# Fitting a nanobody to 4a-hydroxytetrahydrobiopterin dehydratase

The binder covers a patch formed by a helix, neighbouring strands and loops, with nonpolar side chains in the middle and charged ones around the edge. This surface belongs to 4a-hydroxytetrahydrobiopterin dehydratase from Alphaproteobacteria, and the binder is a 125-residue nanobody. However plausible they look, all structures and binding outcomes here are computed, not measured.

Target sequence: MLQQLAGWSFVEGEKIIERRYRFPDFAAALAFVNQVGALAESEGHHPDFSFGWGYVTLSLHTHSIGGLHENDFILAARIDALNASR

Starting binder: QVQLVESGGGSVQAGGSLRLSCAASGRTDSIALMAWFRQAPGKERENVAVILLSSGLTYYAESVKGRFTISRDNAKNTVYLQMNSLKPEDTAVYYCAAFDVTKPPPSPRSGFAYWGQGTQVTVSS

Co-folded model of the target and the binder:
Amino acid sequence: MLQQLAGWSFVEGEKIIERRYRFPDFAAALAFVNQVGALAESEGHHPDFSFGWGYVTLSLHTHSIGGLHENDFILAARIDALNASR
Amino acid sequence: QVQLVESGGGSVQAGGSLRLSCAASGRTDSIALMAWFRQAPGKERENVAVILLSSGLTYYAESVKGRFTISRDNAKNTVYLQMNSLKPEDTAVYYCAAFDVTKPPPSPRSGFAYWGQGTQVTVSS
Repeated sequence: MLQQLAGWSFVEGEKIIERRYRFPDFAAALAFVNQVGALAESEGHHPDFSFGWGYVTLSLHTHSIGGLHENDFILAARIDALNASR
Repeated sequence: QVQLVESGGGSVQAGGSLRLSCAASGRTDSIALMAWFRQAPGKERENVAVILLSSGLTYYAESVKGRFTISRDNAKNTVYLQMNSLKPEDTAVYYCAAFDVTKPPPSPRSGFAYWGQGTQVTVSS
């Protein structure tokens, strides 16, 4: 079961929104990364990932403007819905 | 399924303030974002502010950052747009919009499925 530490939060002076997830092992973390990656490809908008044993951190921003855009919030909402649709 | 009703528009002098409200009703459990858009005469509709309902995080267009604040009252299914330091270029019809995660985004990429009727804001110099 996906375990969430907290919801989305601002980082980098509100230029990025970020969410951290916990998992029981590396395999579960990698599976989540792949799930989010497939969603991101279909949306044409991609997070930065940082992950390892038991964790994933997703960071969203719009590179072309060096900050946040409404599309980052749309992707965050879609990521949040991944578990609800299962 | 979801109905959005805006209120609070009107006329104000430059430098003044207005507060818009958007009441949501119907089946709101799949609504993940609420947003304000605006459309000035002869211009395309543009996003003004977004709130992510799960966390309360907000996004603002650069033209309104520091002057406008989006907020919500979860008990009333209502979002607000507090507009301070208004300028003549803020004159537009303001729309409330809701993002339903269960629906594919419309084309283009916005994904906001539900829209209110709009409320006029007029800022005179």

Numbering runs sequentially along each chain, without an antibody scheme. Each trial mutates the current lead, the best design up to that point.

## 1. L33M, V50N, Y59R and F99I

Binder L33, V50 and Y59 meet at target F73, while binder F99 lies against target I74, A77 and R78. Is binding predicted to be better with L33M, V50N, Y59R and F99I?

No, far worse, and the binder cannot be placed reliably. Polar replacements around target F73 may be costly, but no single mutation can be blamed.

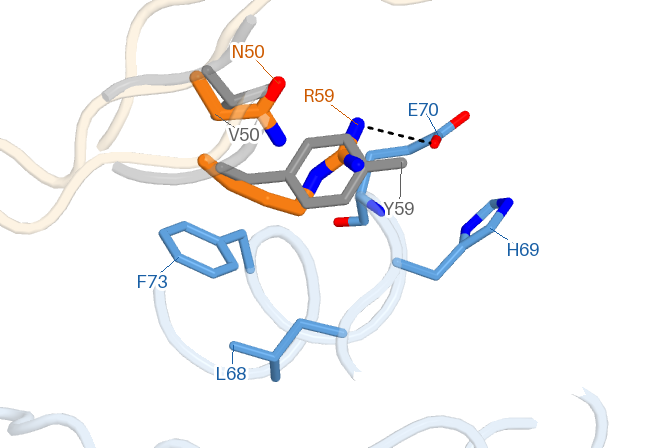
Y59R and V50N near target L68, H69, E70 and F73, with old side chains gray, new ones orange and target residues blue. Dashes in these pictures mark polar contacts in a single prediction; only those that persist from model to model count as bonds in the text.

## 2. V50T

Binder V50, in CDR2, rests against target F73. Is predicted binding worse or better with V50T?

Neither: it is about the same, and the current lead stays. T50 only grazes target E70 and F73. Threonine has nearly the size and shape of valine, which may explain why it is tolerated.

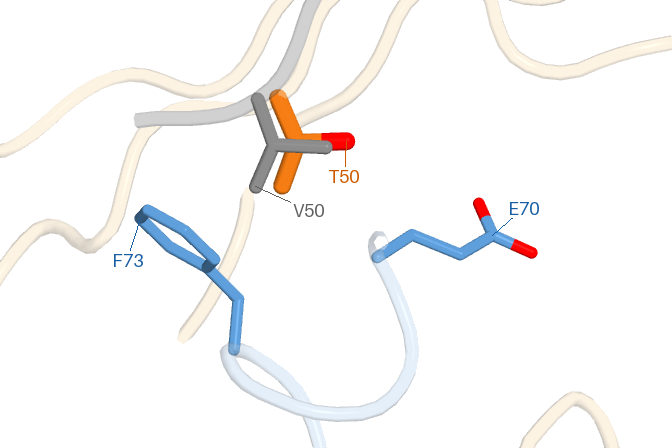
V50T beside target E70 and F73.

## 3. S55V, V101W, K103Q and S110I

Binder S55 touches target W8. In CDR3, V101 contacts target A77 and A81, both V101 and K103 make backbone hydrogen bonds with target R78, and S110 skims target E70 and I74. Do S55V, V101W, K103Q and S110I give the target a stronger partner?

No, a weaker one is predicted, with no dependable binding geometry. Tryptophan may crowd the helix, though its effect is not isolated.

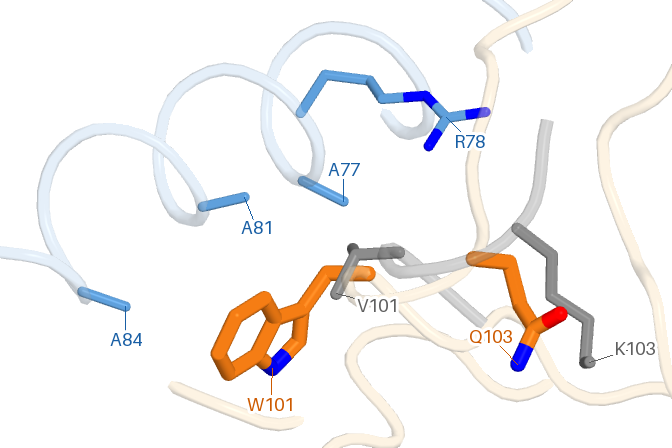
V101W and K103Q with target A77, R78, A81 and A84.

## 4. S54Y

Binder S54, in CDR2, hydrogen-bonds to target D80. Can we make S54Y without losing binding?

No, predicted binding drops sharply, and the arrangement of the complex becomes uncertain. Tyrosine carries its hydroxyl much farther out than serine does, so it probably loses the bond while adding unwelcome bulk.

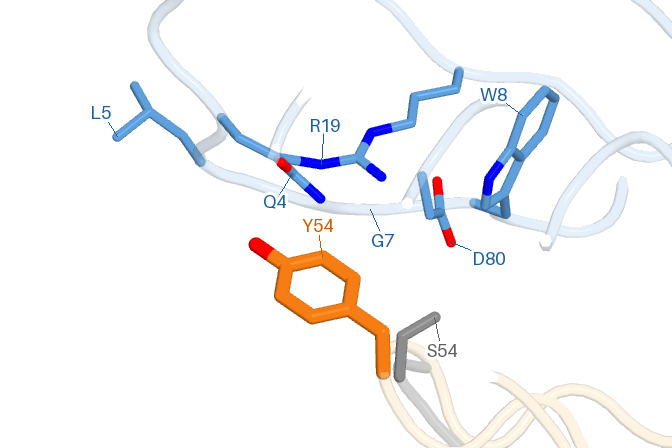
S54Y among target Q4, L5, G7, W8, R19 and D80.

## 5. V50F

V50F puts a ring where the binder's valine meets target F73. Is it expected to enhance or reduce affinity?

It is expected to reduce it. F50 contacts target E70 and I74 instead of F73. Binder L52 gains target A76, and binder F99 loses target A77. The ring seems too large for the space valine fills.

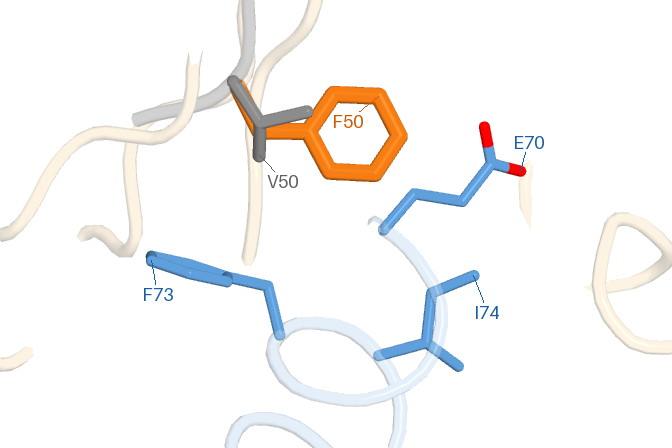
V50F with target E70, F73 and I74.

## 6. L33F

Binder L33, in CDR1, nestles among target F73, I74 and A77. Would you expect L33F to loosen the binder's hold?

Yes, the predicted hold loosens greatly, and no trustworthy placement emerges. Both side chains are hydrophobic, so shape is the likely problem: a larger, flat ring may fit poorly against the helix.

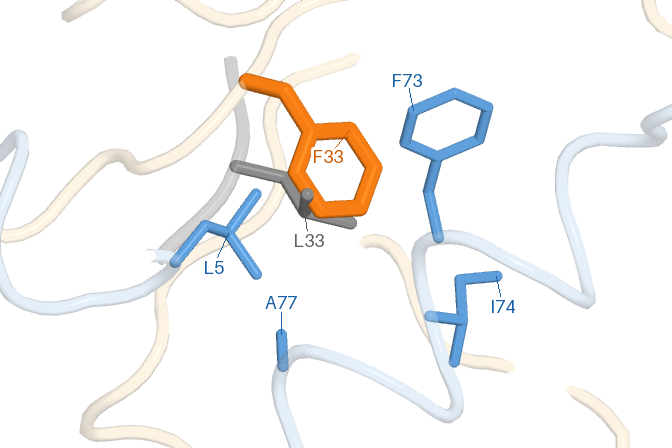
L33F with target L5, F73, I74 and A77.

## 7. F99Q

Binder F99, in CDR3, covers target I74, A77 and R78. Does the binder bind better with F99Q?

No, it is predicted to bind worse, and its position on the target is unresolved. A polar amide is probably a poor neighbour for the hydrocarbon side chain of target I74.

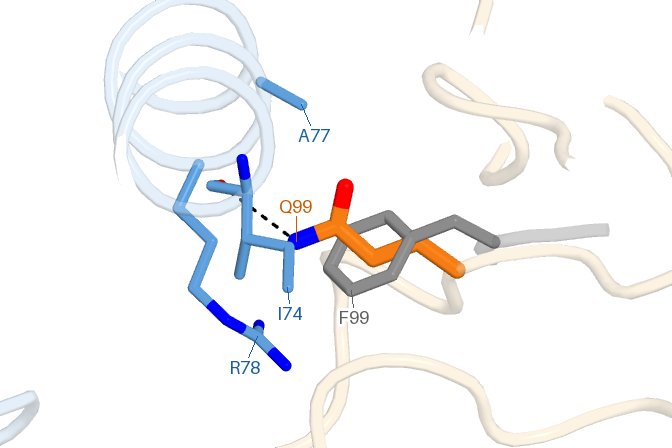
F99Q facing target I74, A77 and R78.

## 8. A32W

Binder A32, in CDR1, contacts target A77. Is modelled binding worse or better with A32W?

Neither, so the mutation is left behind. W32 reaches target D80, A81, A84, S85 and R86, and binder I31 gains a backbone hydrogen bond with target R86. Binder L52 picks up target A76, while binder F99 loses target A77. A wider footprint need not improve a design.

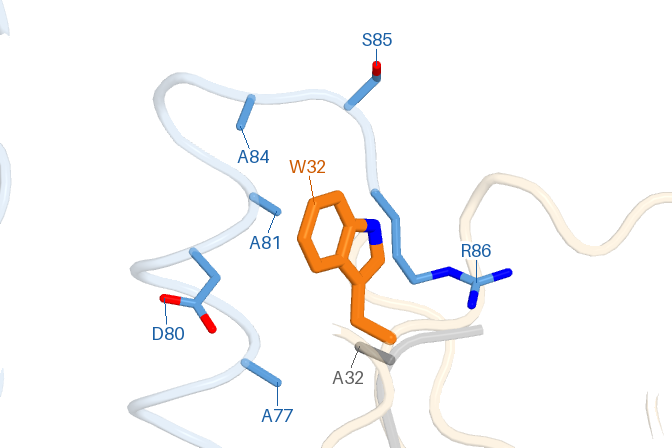
A32W alongside target A77, D80, A81, A84, S85 and R86.

## 9. D100E

Binder D100, in CDR3, only brushes target R78. Does D100E give the target a stronger partner than the current lead?

No, the prediction is a weaker one. E100 has no lasting target contact, and binder V101 loses its backbone hydrogen bond with target R78. The charge is unchanged, so the extra length may disturb the loop.

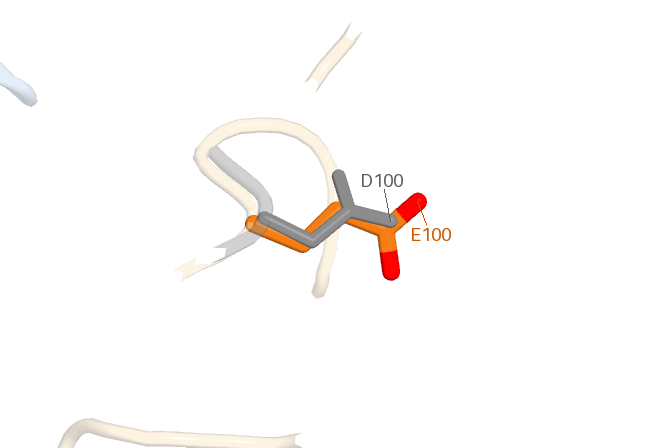
D100E, with no target residue near enough to draw.

## 10. L33I, S54G, Y59F and S110R

Binder L33 contacts target F73, I74 and A77, and binder S54 bonds to target D80. Binder Y59 lies along target L68, H69, E70 and F73, while binder S110 grazes target E70 and I74. Can we make L33I, S54G, Y59F and S110R without losing binding?

No, a large drop is predicted, with no reliable complex. Glycine removes the hydroxyl at binder position 54, but any of these mutations could contribute.

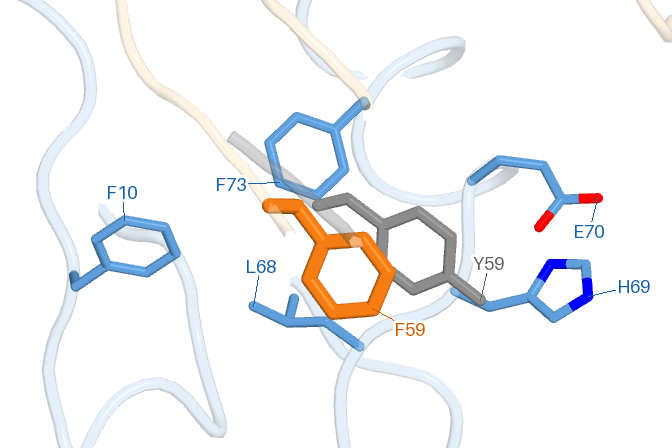
Y59F with target F10, L68, H69, E70 and F73.

## 11. L57M, Y59W, K103L and A113H

In CDR2, L57 contacts target W8, S9, F10 and I17, and Y59 contacts target L68, H69, E70 and F73. In CDR3, K103 makes a backbone hydrogen bond with target R78, and A113 has no consistent contact. Are L57M, Y59W, K103L and A113H expected to enhance or reduce affinity?

They are expected to enhance it, and all four enter the current lead. M57 keeps leucine's contacts and adds target F73, while W59 meets target F10, L68 and F73. L103 retains the backbone bond, and H113 brushes target R78. Binder K65 gains a salt bridge with target E14, and binder F112 gains target E70. Fuller nonpolar packing between strand and helix may help, but this trial cannot divide the credit.

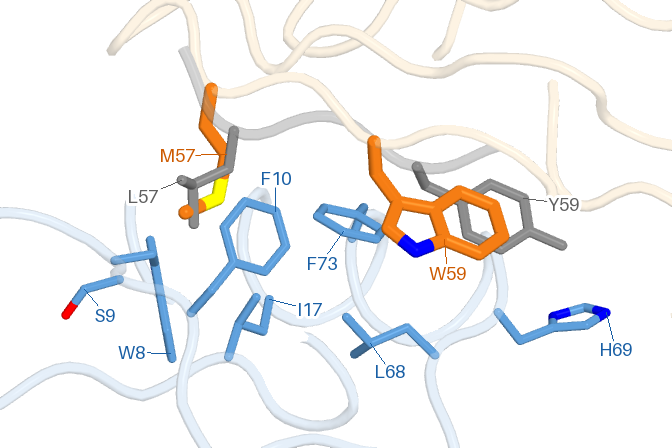
L57M and Y59W against target W8, S9, F10, I17, L68, H69 and F73.

## 12. W59Y

Binder W59 now spans target F10, L68 and F73. Would you expect the reversal W59Y to loosen the hold?

Yes, the computed hold loosens, so tryptophan stays. Y59 contacts target L68, H69, E70 and F73 but misses F10, and binder F112 loses target E70. This isolates a benefit of tryptophan, probably because its broader ring system reaches the strand.

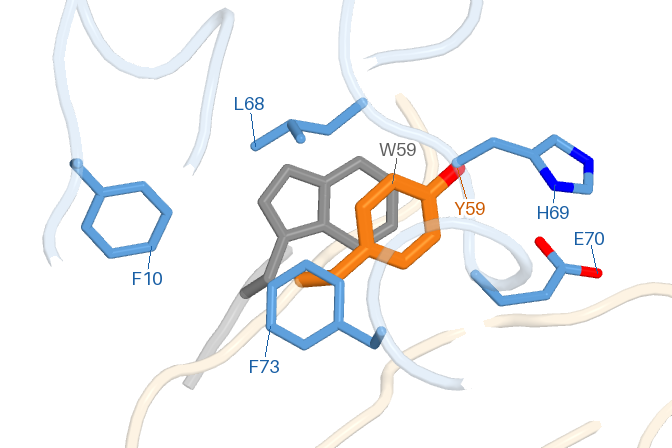
W59Y near target F10, L68, H69, E70 and F73.

## 13. M57L, W59Y, L103R and H113D

Binder M57 and W59 share target F10 and F73. Binder L103 has a backbone bond with target R78, which binder H113 lightly touches. Is binding better with M57L, W59Y, L103R and H113D?

No, it is predicted to be worse. L57 loses target S9, Y59 loses target F10, R103 keeps the backbone bond, and D113 makes no stable contact. CDR3 gains contacts with target S42, E43 and R78, but its F112 loses target I74. W59Y, unfavorable alone, could explain the decline.

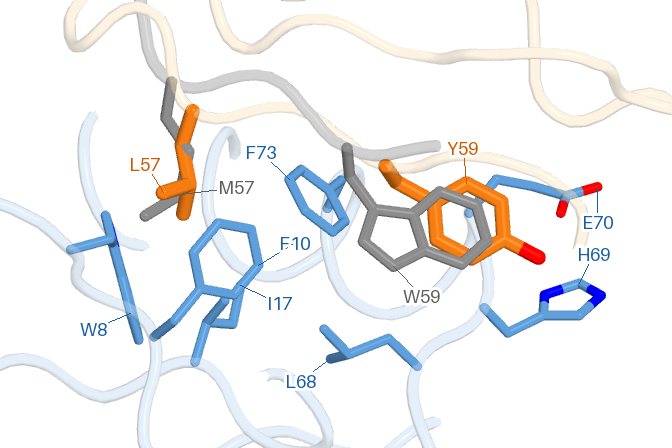
M57L and W59Y with target W8, F10, I17, L68, H69, E70 and F73.

## 14. F112Y

Binder F112, in CDR3, leans on target E70 and I74. Is predicted binding worse or better with F112Y?

Far worse, and the binder has no convincing placement. Tyrosine adds only a hydroxyl, which may lack room or be buried without a hydrogen-bond partner.

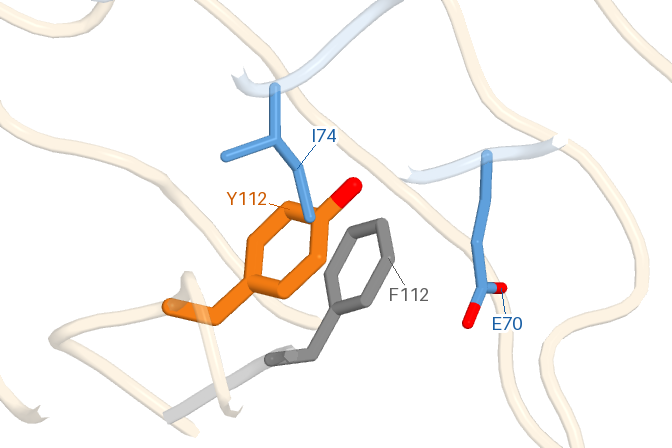
F112Y beside target E70 and I74.

## 15. A32G

In the current lead, binder A32 makes only glancing contact with target A77. Does A32G give the target a stronger partner?

Yes, a stronger one is predicted, and A32G is carried forward. G32 still grazes target A77. Binder L52, S54 and P105 gain packing against target A76, D80 and E43, respectively. Binder L33 and F99 lose target A77, and binder V101 loses its bond with target R78. Glycine's flexible backbone may let CDR1 settle differently, but these mixed changes offer no clear explanation.

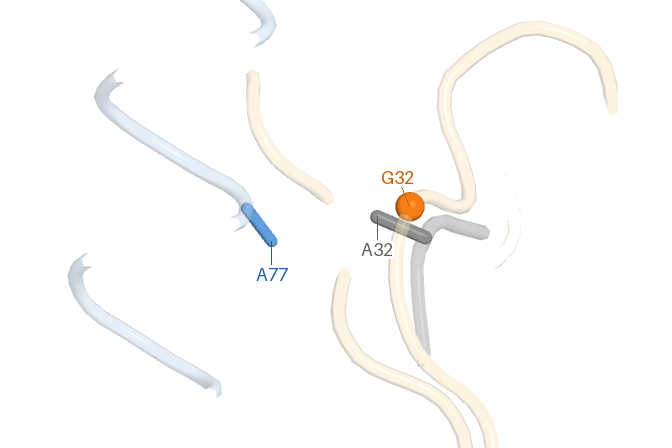
A32G next to target A77.

## 16. V50M, M57Y, R109Y and G111Y

Binder V50 and M57 touch target F73, and M57 also covers target W8, S9, F10 and I17. Binder R109 and G111 skim target N71 and I74, respectively. Can we make V50M, M57Y, R109Y and G111Y without losing binding?

No, predicted binding falls steeply. M50 and Y57 keep the old contacts, Y109 has no steady partner, and Y111 meets target E70, N71 and I74. Despite some gains elsewhere, binder W59, P105 and F112 lose target L68, E43 and E70, respectively. The combined bulk may displace existing packing.

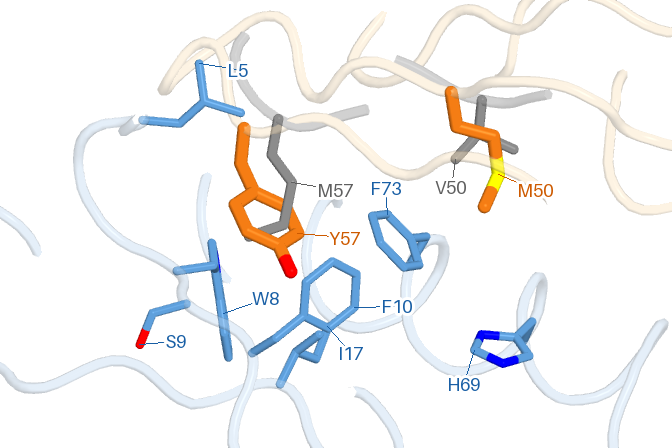
M57Y and V50M among target L5, W8, S9, F10, I17, H69 and F73.

## 17. F99V

Binder F99 now contacts target I74 and R78. Is F99V expected to enhance or reduce affinity?

It is expected to enhance it, and joins the current lead. V99 touches only target I74. Binder V101 and L103 regain backbone hydrogen bonds with target R78, and binder F37 meets target E70. Valine stays nonpolar, unlike glutamine, and its smaller size may let CDR3 sit closer.

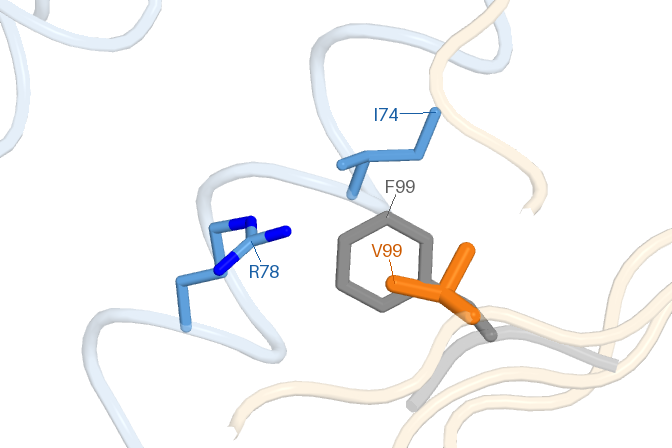
F99V with target I74 and R78.

## 18. L33F

Binder L33, now next to G32, rests on target F73 and I74. Would you expect L33F to loosen the hold in this setting?

Yes, the predicted hold is much weaker. F33 touches the same target residues, so the contacts do not explain the loss. A large penalty in both backgrounds suggests that the site suits leucine's shape.

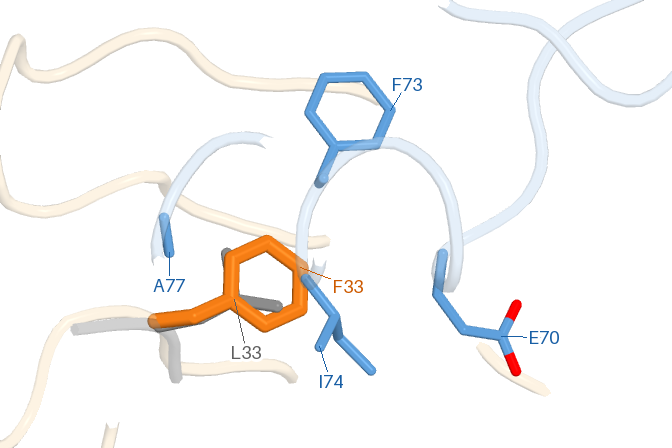
L33F near target E70, F73, I74 and A77.

## 19. V50Y

Binder V50 still sits against target F73. Does the binder bind better with V50Y?

No, it is predicted to bind far worse. Y50 contacts target E70 and F73, but binder framework residues F37 and N47 lose target E70, and binder W59 loses target H69. As with phenylalanine, the ring probably crowds its neighbours.

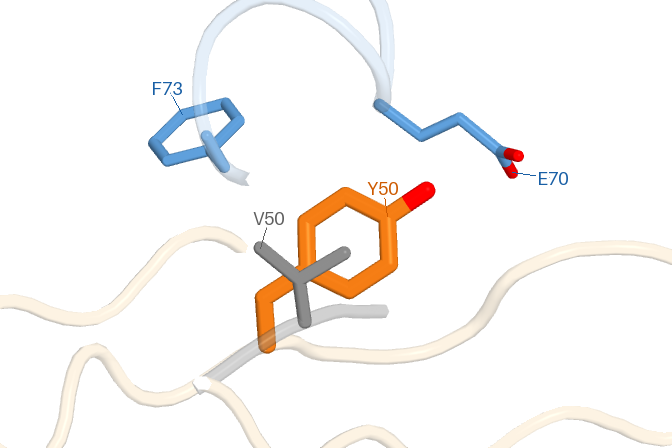
V50Y against target E70 and F73.

## What this target wants from a binder

The best design comes from trial 17. It carries A32G, L57M, Y59W, F99V, K103L and A113H, and is predicted to bind far better than the start, with a confidently modelled interface.

Final binder: QVQLVESGGGSVQAGGSLRLSCAASGRTDSIGLMAWFRQAPGKERENVAVILLSSGMTWYAESVKGRFTISRDNAKNTVYLQMNSLKPEDTAVYYCAAVDVTLPPPSPRSGFHYWGQGTQVTVSS

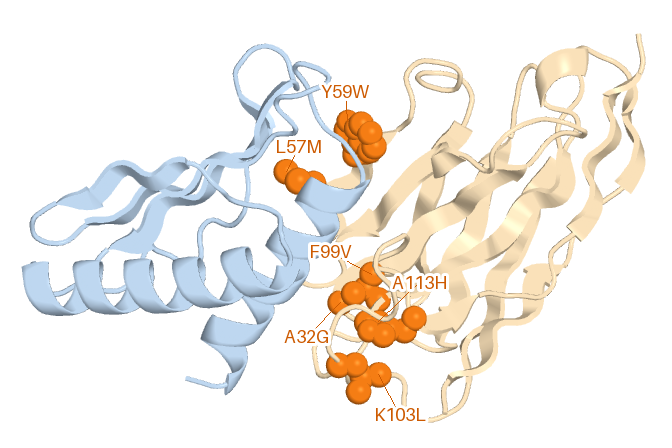
The whole final complex, with the target pale blue, the binder pale orange and side chains that differ from the start as orange spheres.

The predictions favor closely fitted nonpolar side chains around target F73 and I74: on the binder, leucine at 33, valine at 50 (threonine is tolerated), valine at 99 and phenylalanine at 112. They favor a large aromatic at binder position 59, where tryptophan links target F10, L68 and F73. Binder L52 and M57 cover the area around target W8, although the separate value of L57M, like that of K103L and A113H, is unknown.

At the rim, the favored design has binder S54 bonded to target D80, binder K65 paired with target E14, and backbone bonds from binder V101 and L103 to target R78. Glycine at binder position 32 and aspartate at 100 are preferred despite little direct contact, possibly for their effect on loop shape.

On the binder, the predictions argue against aromatic rings at 33, 50 and 54, a polar amide at 99, a longer acid at 100 and an added hydroxyl at 112. They favor side chains that fit their own site and leave their neighbours' packing intact.